The site on this bacterial ParB/Sulfiredoxin domain-containing protein posed a mixed chemical problem. Leucines and tyrosines lay among histidines, charged groups and exposed loop backbone, so a binder had to cover greasy surface without burying polar atoms unpartnered. The starting design was a helical minibinder of 65 residues.

Target sequence: MAKPSTADIIWLTDVEEHDYAAAASYLALLWREDRVAEVVEHLQAAPLVQFRAKDIFRASQLSLLGISNSHVEKDRSKIRKGEGLSPLLLVRDEANGKVVIADGYHRLCALYGVDEDAWVHCKIV

Starting binder sequence: QDESSRSERLTLAAEILRRLRRGGRREALARAIRATDPRSDNYDFLQDVYEILYGDEALAAVLDQ

A model of the two together, with the target as the first chain:
């Protein structure tokens, strides 16, 4: 059975609406409410862009979860089935030289496992 | 769940802990999990972090509320 490739990855044309609220809930663990609200508002208005999976992952300074994680495996199954993926939500933390993954960590892990050079659809502010 | 998967999650949890605001981290994570749409990647992400930090029984209790 052929492995999924970059050509098999289907992206939704916009971020799913519930992902912004989920990003806000996560960012509230990191930052004050006024900064979170500003960042989420900027994410909503931001254009879709693309970065390579390996570049996002390295900039995030987070460890990778492999396919043994059930949530990563679930996202890999979505790719295999041709189900559309919601673009990732990213935030530049320039003071600390990193990118915060506000939403989409498991999707990134799954995509990285398919092809570390894959173009990842995302918004970044 | 094998030892390598657990080790990966422990490392991630430590990385996330260093990023969290001080005070009330357990309760803040629990509230975030309950407030997050189950369809969102963050719902699963926060559960991974919570489970490795506080155990699967504690996570189950959060999800029952």
């Amino acid at each position: 059975m052929a492995k999924p490739s970059t050509a098999d990855i289907i992206w939704l044309t916009d971020v799913e609406e519930h992902d912004y609220a989920a990003a806000a809930s996560y960012l509230a663990l990191l930052w004050r409410e006024d900064r979170v609200a500003e960042v989420v508002e900027h994410l909503q208005a931001a254009p879709l862009v693309q970065f390579r999976a390996k570049d996002i992952f390295r900039a995030s300074q987070l460890s990778l979860l492999g396919i043994s994680n059930s949530h990563v495996e679930k996202d890999r199954s979505k790719i295999r089935k041709g189900e559309g993926l919601s673009p990732l939500l990213l935030v530049r933390d320039e003071a600390n030289g990193k990118v915060v993954i506000a939403d989409g960590y498991h999707r990134l892990c799954a995509l990285y496992g398919v092809d570390e050079d894959a173009w990842v659809h995302c918004k970044i502010v | 769940q094998d030892e390598s998967s657990r080790s990966e999650r422990l490392t991630l949890a430590a990385e996330i802990l260093r990023r969290l605001r001080r005070g009330g981290r357990r309760e803040a994570l629990a509230r975030a999990i309950r407030a997050t749409d189950p369809r969102s990647d963050n719902y699963d992400f926060l559960q991974d972090v919570y489970e490795i930090l506080y155990g699967d029984e504690a996570l189950a209790a959060v999800l029952d509320q």

All structures and effects on binding were computed, and none was tested by experiment. Every substitution was in the binder, and each variant was made from, and compared with, the best design so far.

## Variant 1: E8Y, L12E, E15M

In helix 1, E8 grazed target L64, L65 and G66, L12 rested against target L62, L65 and Y105, and E15 touched target L62 and hydrogen-bonded to target S63. The combination was predicted to be strongly deleterious. No reliable complex emerged. Charge in a hydrophobic patch and lost hydrogen bonding were both plausible causes.

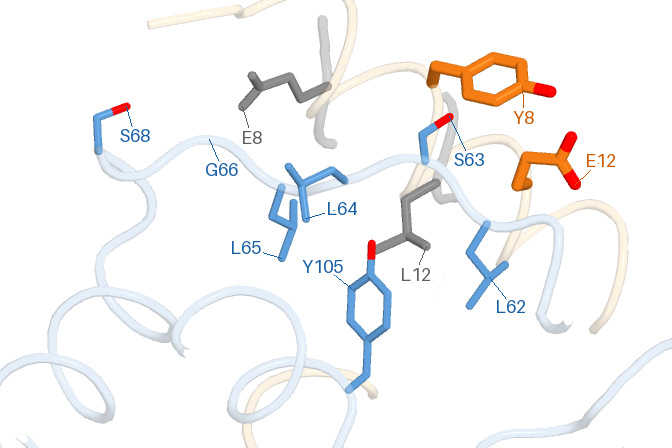
L12E and E8Y near target L62, L65 and Y105, with old side chains gray, new ones orange and target residues blue. These views use one predicted model apiece and draw its polar contacts as dashes; the description keeps to bonds found in a majority of the models.

## Variant 2: R9T, D41W, F45D

R9 in helix 1 brushed target L65 and N69. In helix 3, D41 hydrogen-bonded to target Y105 and H106, and F45 lay against target Y26, Y105 and H106. Predicted affinity was far lower. The binding mode was uncertain, perhaps because tryptophan could not replace a small hydrogen-bond acceptor, or because aspartate suited the aromatic patch poorly.

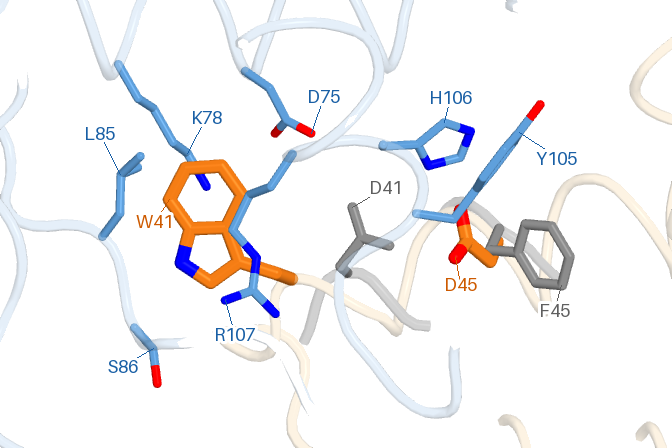
D41W and F45D near target Y105, H106 and R107.

## Variant 3: S5Y, T11S, L20E

S5 hydrogen-bonded to target S68, T11 touched target S63, and L20, in the loop after helix 1, met target L29. This variant was expected to be a much weaker binder. It found no dependable placement. Bulk at position 5 or charge beside a leucine could have been responsible.

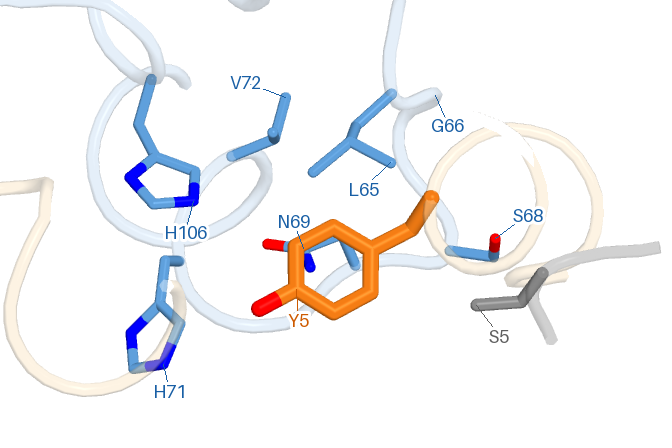
S5Y near target S68 and N69, with the variant laid onto the earlier design's pose.

## Variant 4: L20A

Here only the leucine facing target L29 was shortened. The substitution was predicted to be severely deleterious. The model could not place the binder with confidence, suggesting that this hydrophobic contact helped anchor the starting design.

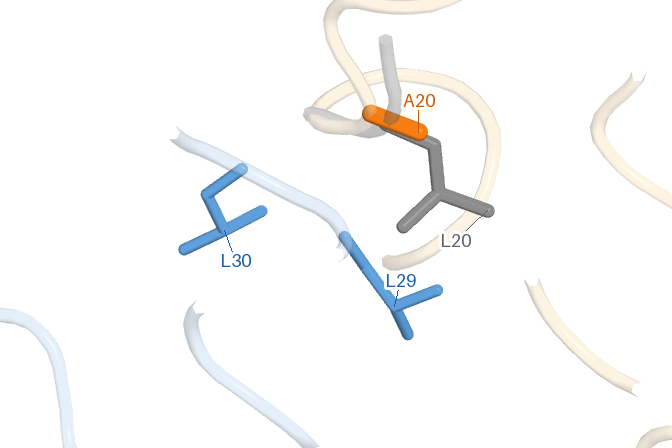
L20A beside target L29 and L30.

## Variant 5: D37N

D37, in the loop before helix 3, lay against target H18. With the neutral amide, predicted affinity was lower. N37 kept that contact, but binder R39 left target H18 and binder S40 lost its hydrogen bond to target D103. The carboxylate may have helped organize the loop.

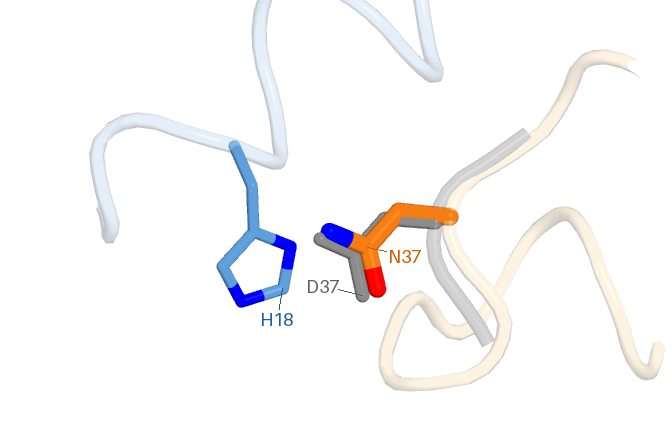
D37N beside target H18.

## Variant 6: L12A, E15D, D48E

L12 covered target L62, L65 and Y105, E15 bonded to target S63, and D48 in helix 3 hydrogen-bonded to target N69 and H106. A far weaker binder was expected. No credible complex was modeled. Both acids kept their charge but changed reach, while alanine offered less hydrophobic surface, and these effects could not be separated.

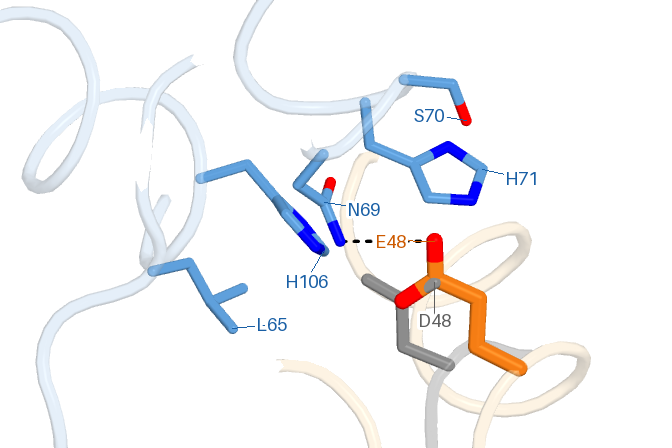
D48E near target N69, H71 and H106.

## Variant 7: Q1R, R21E, A32V

The terminal Q1 skimmed target S68. Loop residue R21 lay across target L29, L30 and W31 and shared a backbone hydrogen bond with that L29, which A32 in helix 2 also touched. The set was predicted to be highly deleterious. The pose was unresolved, leaving charge reversal at 21 and crowding at 32 as possible explanations.

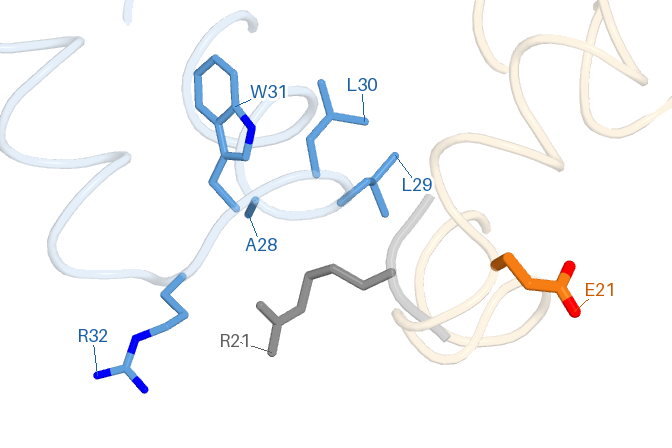
R21E near target L29, L30 and W31, with the variant laid onto the earlier design's pose.

## Variant 8: R19G

At the end of helix 1, R19 hydrogen-bonded to the backbone of target S60 and Q61 and touched target L62 and the like-charged K98. Predicted affinity fell. G19 only grazed target L30. Any relief from repulsion was apparently outweighed by lost contacts or by glycine's tendency to loosen helices.

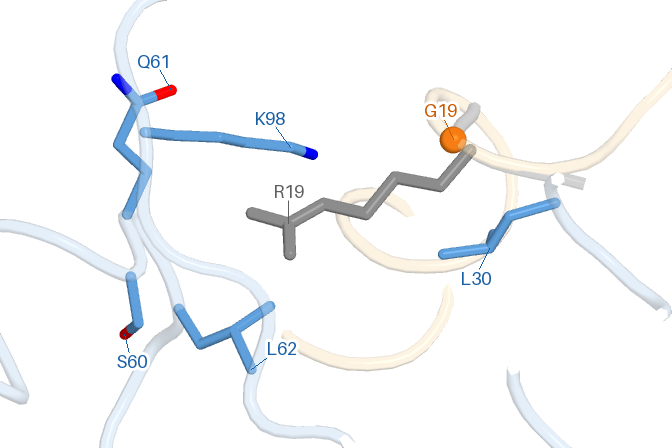
R19G near target S60, Q61, L62 and K98.

## Variant 9: S5H

The S5 hydroxyl, early in helix 1, hydrogen-bonded to target S68. Histidine there was predicted to be deleterious. It barely reached that serine, and the bond from binder S40 to target D103 also disappeared. The larger ring may have fitted this edge less well.

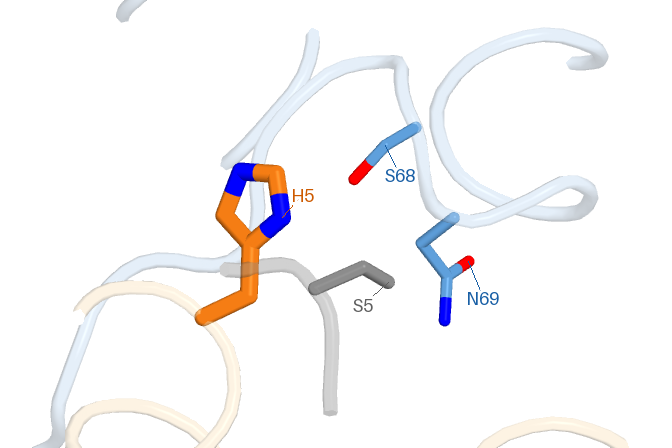
S5H beside target S68 and N69.

## Variant 10: R21G

This removed the side chain spanning target L29, L30 and W31. The variant was expected to bind much more weakly. G21 held no lasting contact, even through its backbone, and target H71 exchanged its hydrogen bond with binder D44 for one with D48. Arginine probably both supplied packing surface and kept the loop backbone in position.

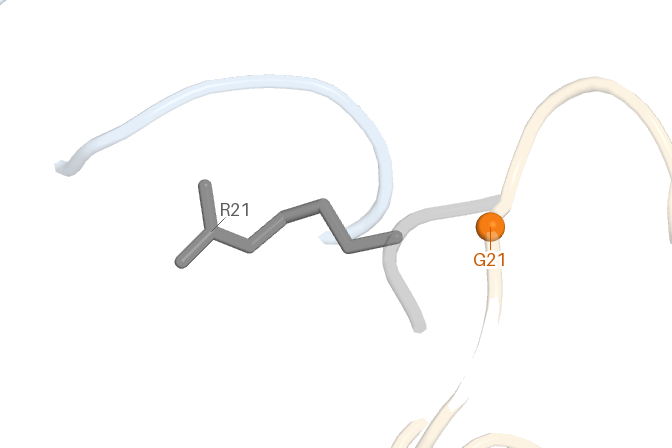
R21G, with the old binder laid onto the new pose and no target residue close enough to be drawn.

## Variant 11: T36V

T36, in the loop after helix 2, sat against target A22. Replacing its hydroxyl with a methyl gave a far lower predicted affinity. V36 still touched that alanine, while hydrogen bonds from binder S40 to target D103 and binder D48 to target N69 vanished. The contacts did not readily explain so large an effect, though the hydroxyl may have shaped the loop.

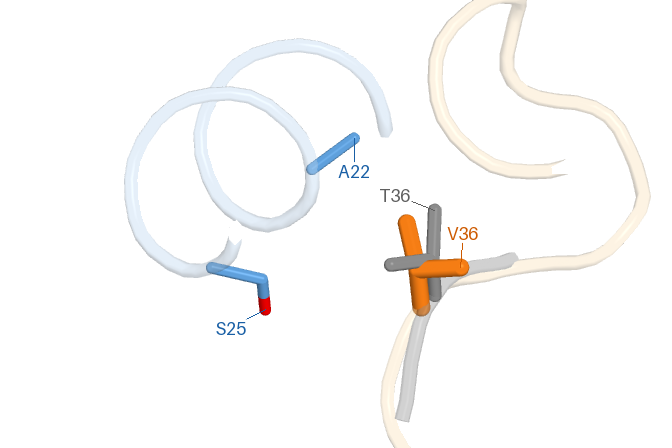
T36V beside target A22 and S25.

## Variant 12: D44N

D44 in helix 3 touched and hydrogen-bonded to target H71 and formed a salt bridge with target K74. The substitution was predicted to be beneficial, and this became the best design so far. N44 stayed against target H71 but lost those polar interactions. An amide may have been cheaper to desolvate near the acidic target D75. The bond from binder S40 to target D103 went here too, so its loss alone hardly explained earlier declines.

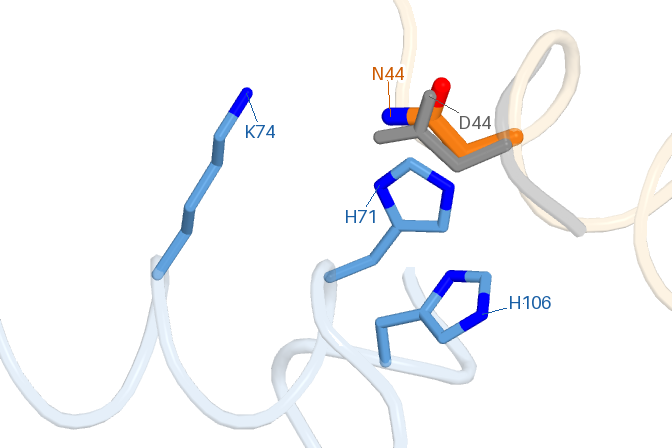
D44N near target H71, K74 and H106.

## Variant 13: E15S, R19W, N42F

E15 hydrogen-bonded to target S63, R19 to the backbone of target S60, and N42 in helix 3 to the backbone of target A22 and A102. Predicted affinity dropped sharply. The binder had no trustworthy pose. Serine may have been too short, or the aromatic rings poor replacements for backbone-binding groups.

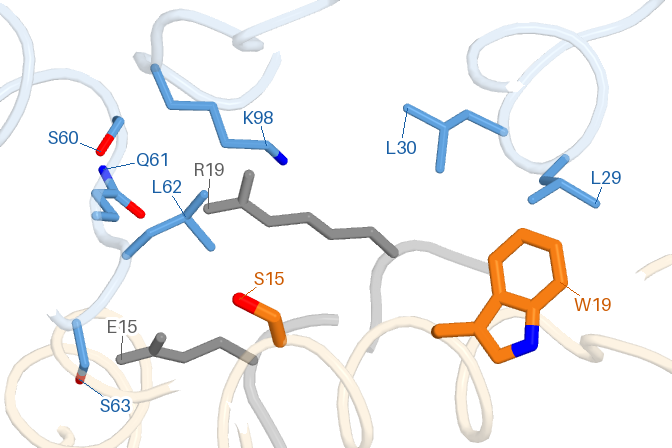
R19W and E15S near target S60, L62, S63 and K98, with the variant laid onto the earlier design's pose.

## Variant 14: R9Y, N42I, F45L

R9 lightly touched target L65, N42 bonded to the backbone of target A22 and A102, and F45 met target Y26, Y105 and H106. Together the substitutions were predicted to be very deleterious. No convincing arrangement emerged. Isoleucine could not reproduce asparagine's hydrogen bonding, but its share of the effect was unknown.

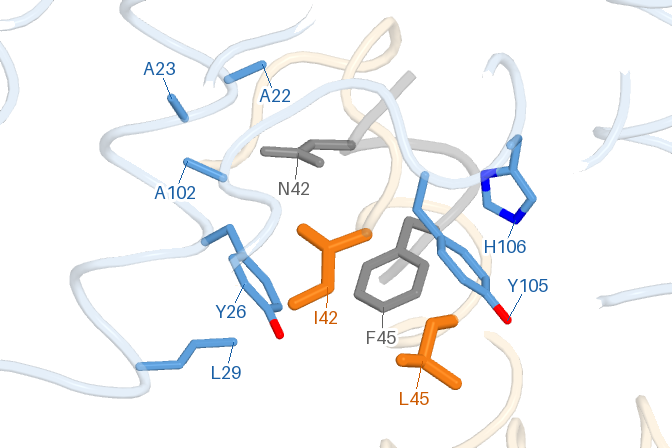
N42I and F45L near target A22, Y26, A102 and Y105.

## Variant 15: F45L

The phenylalanine among target Y26, Y105 and H106 was now changed alone. This variant was expected to be a stronger binder and was carried forward, retaining D44N. L45 touched target Y105 and H106, while binder D41 gained packing with target Y105 and a hydrogen bond to the backbone of target R107. Bonds from binder S5 to target S68 and binder D48 to target H106 were lost. The smaller residue may have let helix 3 settle better, which pointed to R9Y or N42I as the trouble in variant 14.

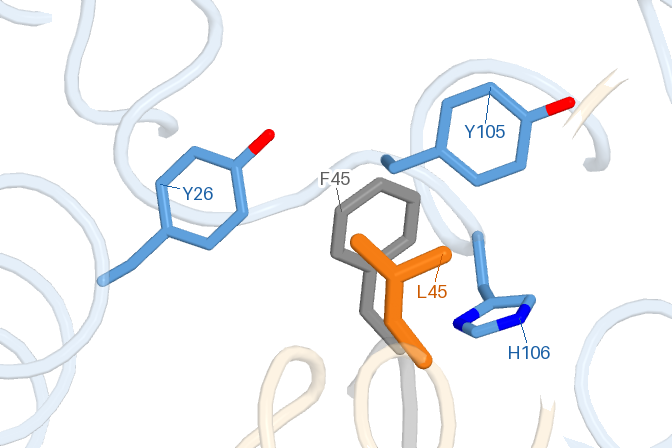
F45L among target Y26, Y105 and H106.

## Variant 16: R19Q, G24V, A28E

R19 bonded to the backbone of target S60 and Q61, close to target L62 and K98. Loop residue G24 had no persistent contact, and binder A28 in helix 2 grazed target L29. Predicted affinity was higher, and all three substitutions joined the best design so far.

Q19 kept the bond to target S60 and touched target K98 without repelling it. V24 met target L29, which E28 only brushed. Binder L20 also reached target L30, binder L46 reached target L29, and binder R21 bonded to the backbone of target A28. Charge relief and fuller hydrophobic cover were both plausible, but neither was isolated.

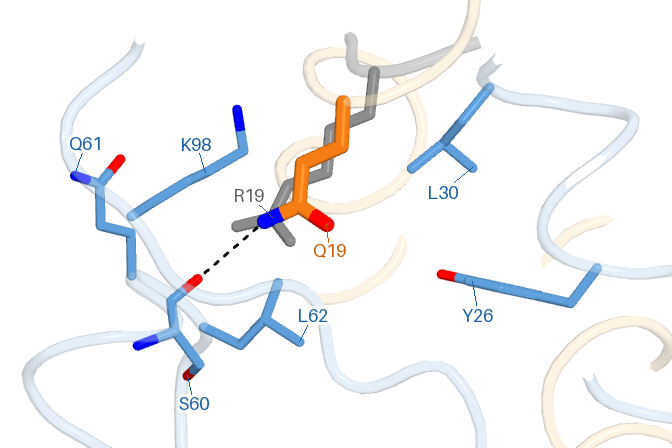
R19Q near target S60, Q61 and K98.

## Variant 17: L46F

L46 in helix 3 nestled against target Y26 and L29. Phenylalanine was predicted to be strongly deleterious. F46 added target S25, but binder L20 left target L30, binder A32 left target L29, and binder D41 lost a hydrogen bond to target H106. The ring probably wedged neighboring contacts apart.

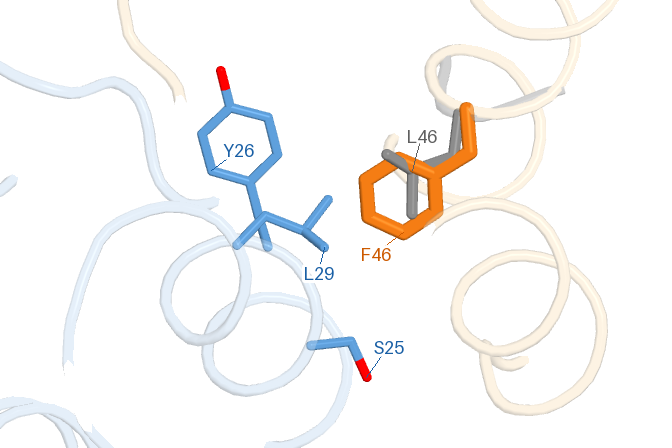
L46F against target S25, Y26 and L29.

## Variant 18: R9V

R9 made only glancing contact with target L65 and N69. The substitution was predicted to be neutral and was not kept. V9 settled against target L65 and binder D48 bonded to target N69, but binder D41 lost a salt bridge with target R107. These changes may have offset one another.

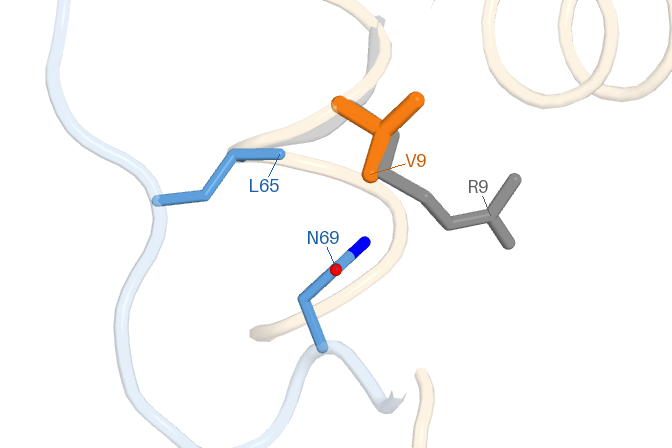
R9V beside target L65 and N69.

## Variant 19: L20A

L20 now touched both target L29 and L30. With alanine, a weaker binder was expected. A20 retained only target L29, against which binder R21 and A32 no longer packed. New contacts, including a hydrogen bond from binder T36 to target S25, apparently did not compensate. The penalty was milder than in variant 4, perhaps because the intervening substitutions supported the interface.

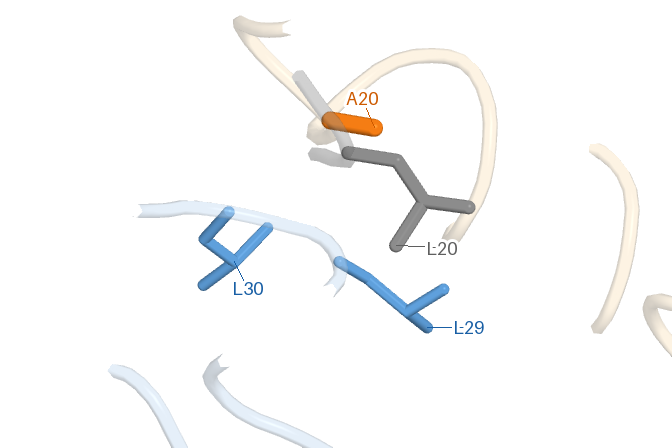
L20A near target L29 and L30.

## What the predictions favored

The best design overall was variant 16, carrying R19Q, G24V, A28E, D44N and F45L. Its modeled interface was confident, and its predicted affinity was far higher than that of the starting design.

Final binder sequence: QDESSRSERLTLAAEILRQLRRGVRREELARAIRATDPRSDNYNLLQDVYEILYGDEALAAVLDQ

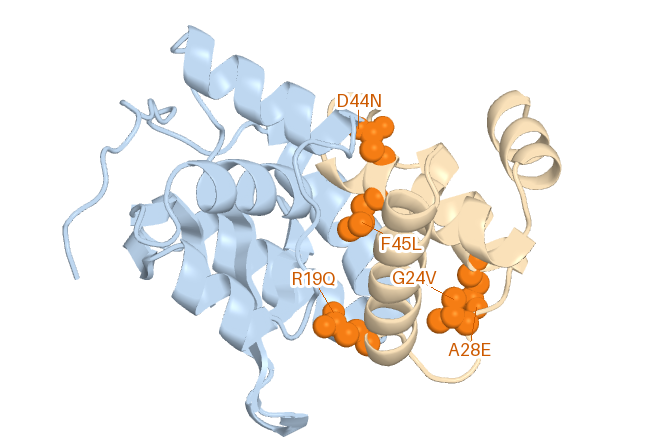
The final complex, with the target pale blue, the binder pale orange and side chains that differ from the start as orange spheres.

The predictions favored aliphatic cover around target L29 and L30, supplied by binder L20, V24, L29, A32 and L46, with the long R21 side chain extending to target W31. Against the target's Y26 region, leucine was preferred to phenylalanine at both binder positions 45 and 46. Binder L12 and I16 covered target L62, although neither was varied alone.

The favored design also paired polar side chains with target backbone: E15 with target S63, Q19 with target S60, D41 with target Y105 through R107, and N42 with target A22 and A102. Support for these particular residues came from modeled contacts and combined substitutions. Single substitutions favored neutral asparagine at binder position 44, facing target H71, and retention of binder S5, T36 and D37, while position 9 tolerated valine.

The predictions argued against glycine at binder positions 19 or 21, shortening L20, removing the T36 hydroxyl or the D37 charge, and adding aromatic bulk where a leucine already fitted.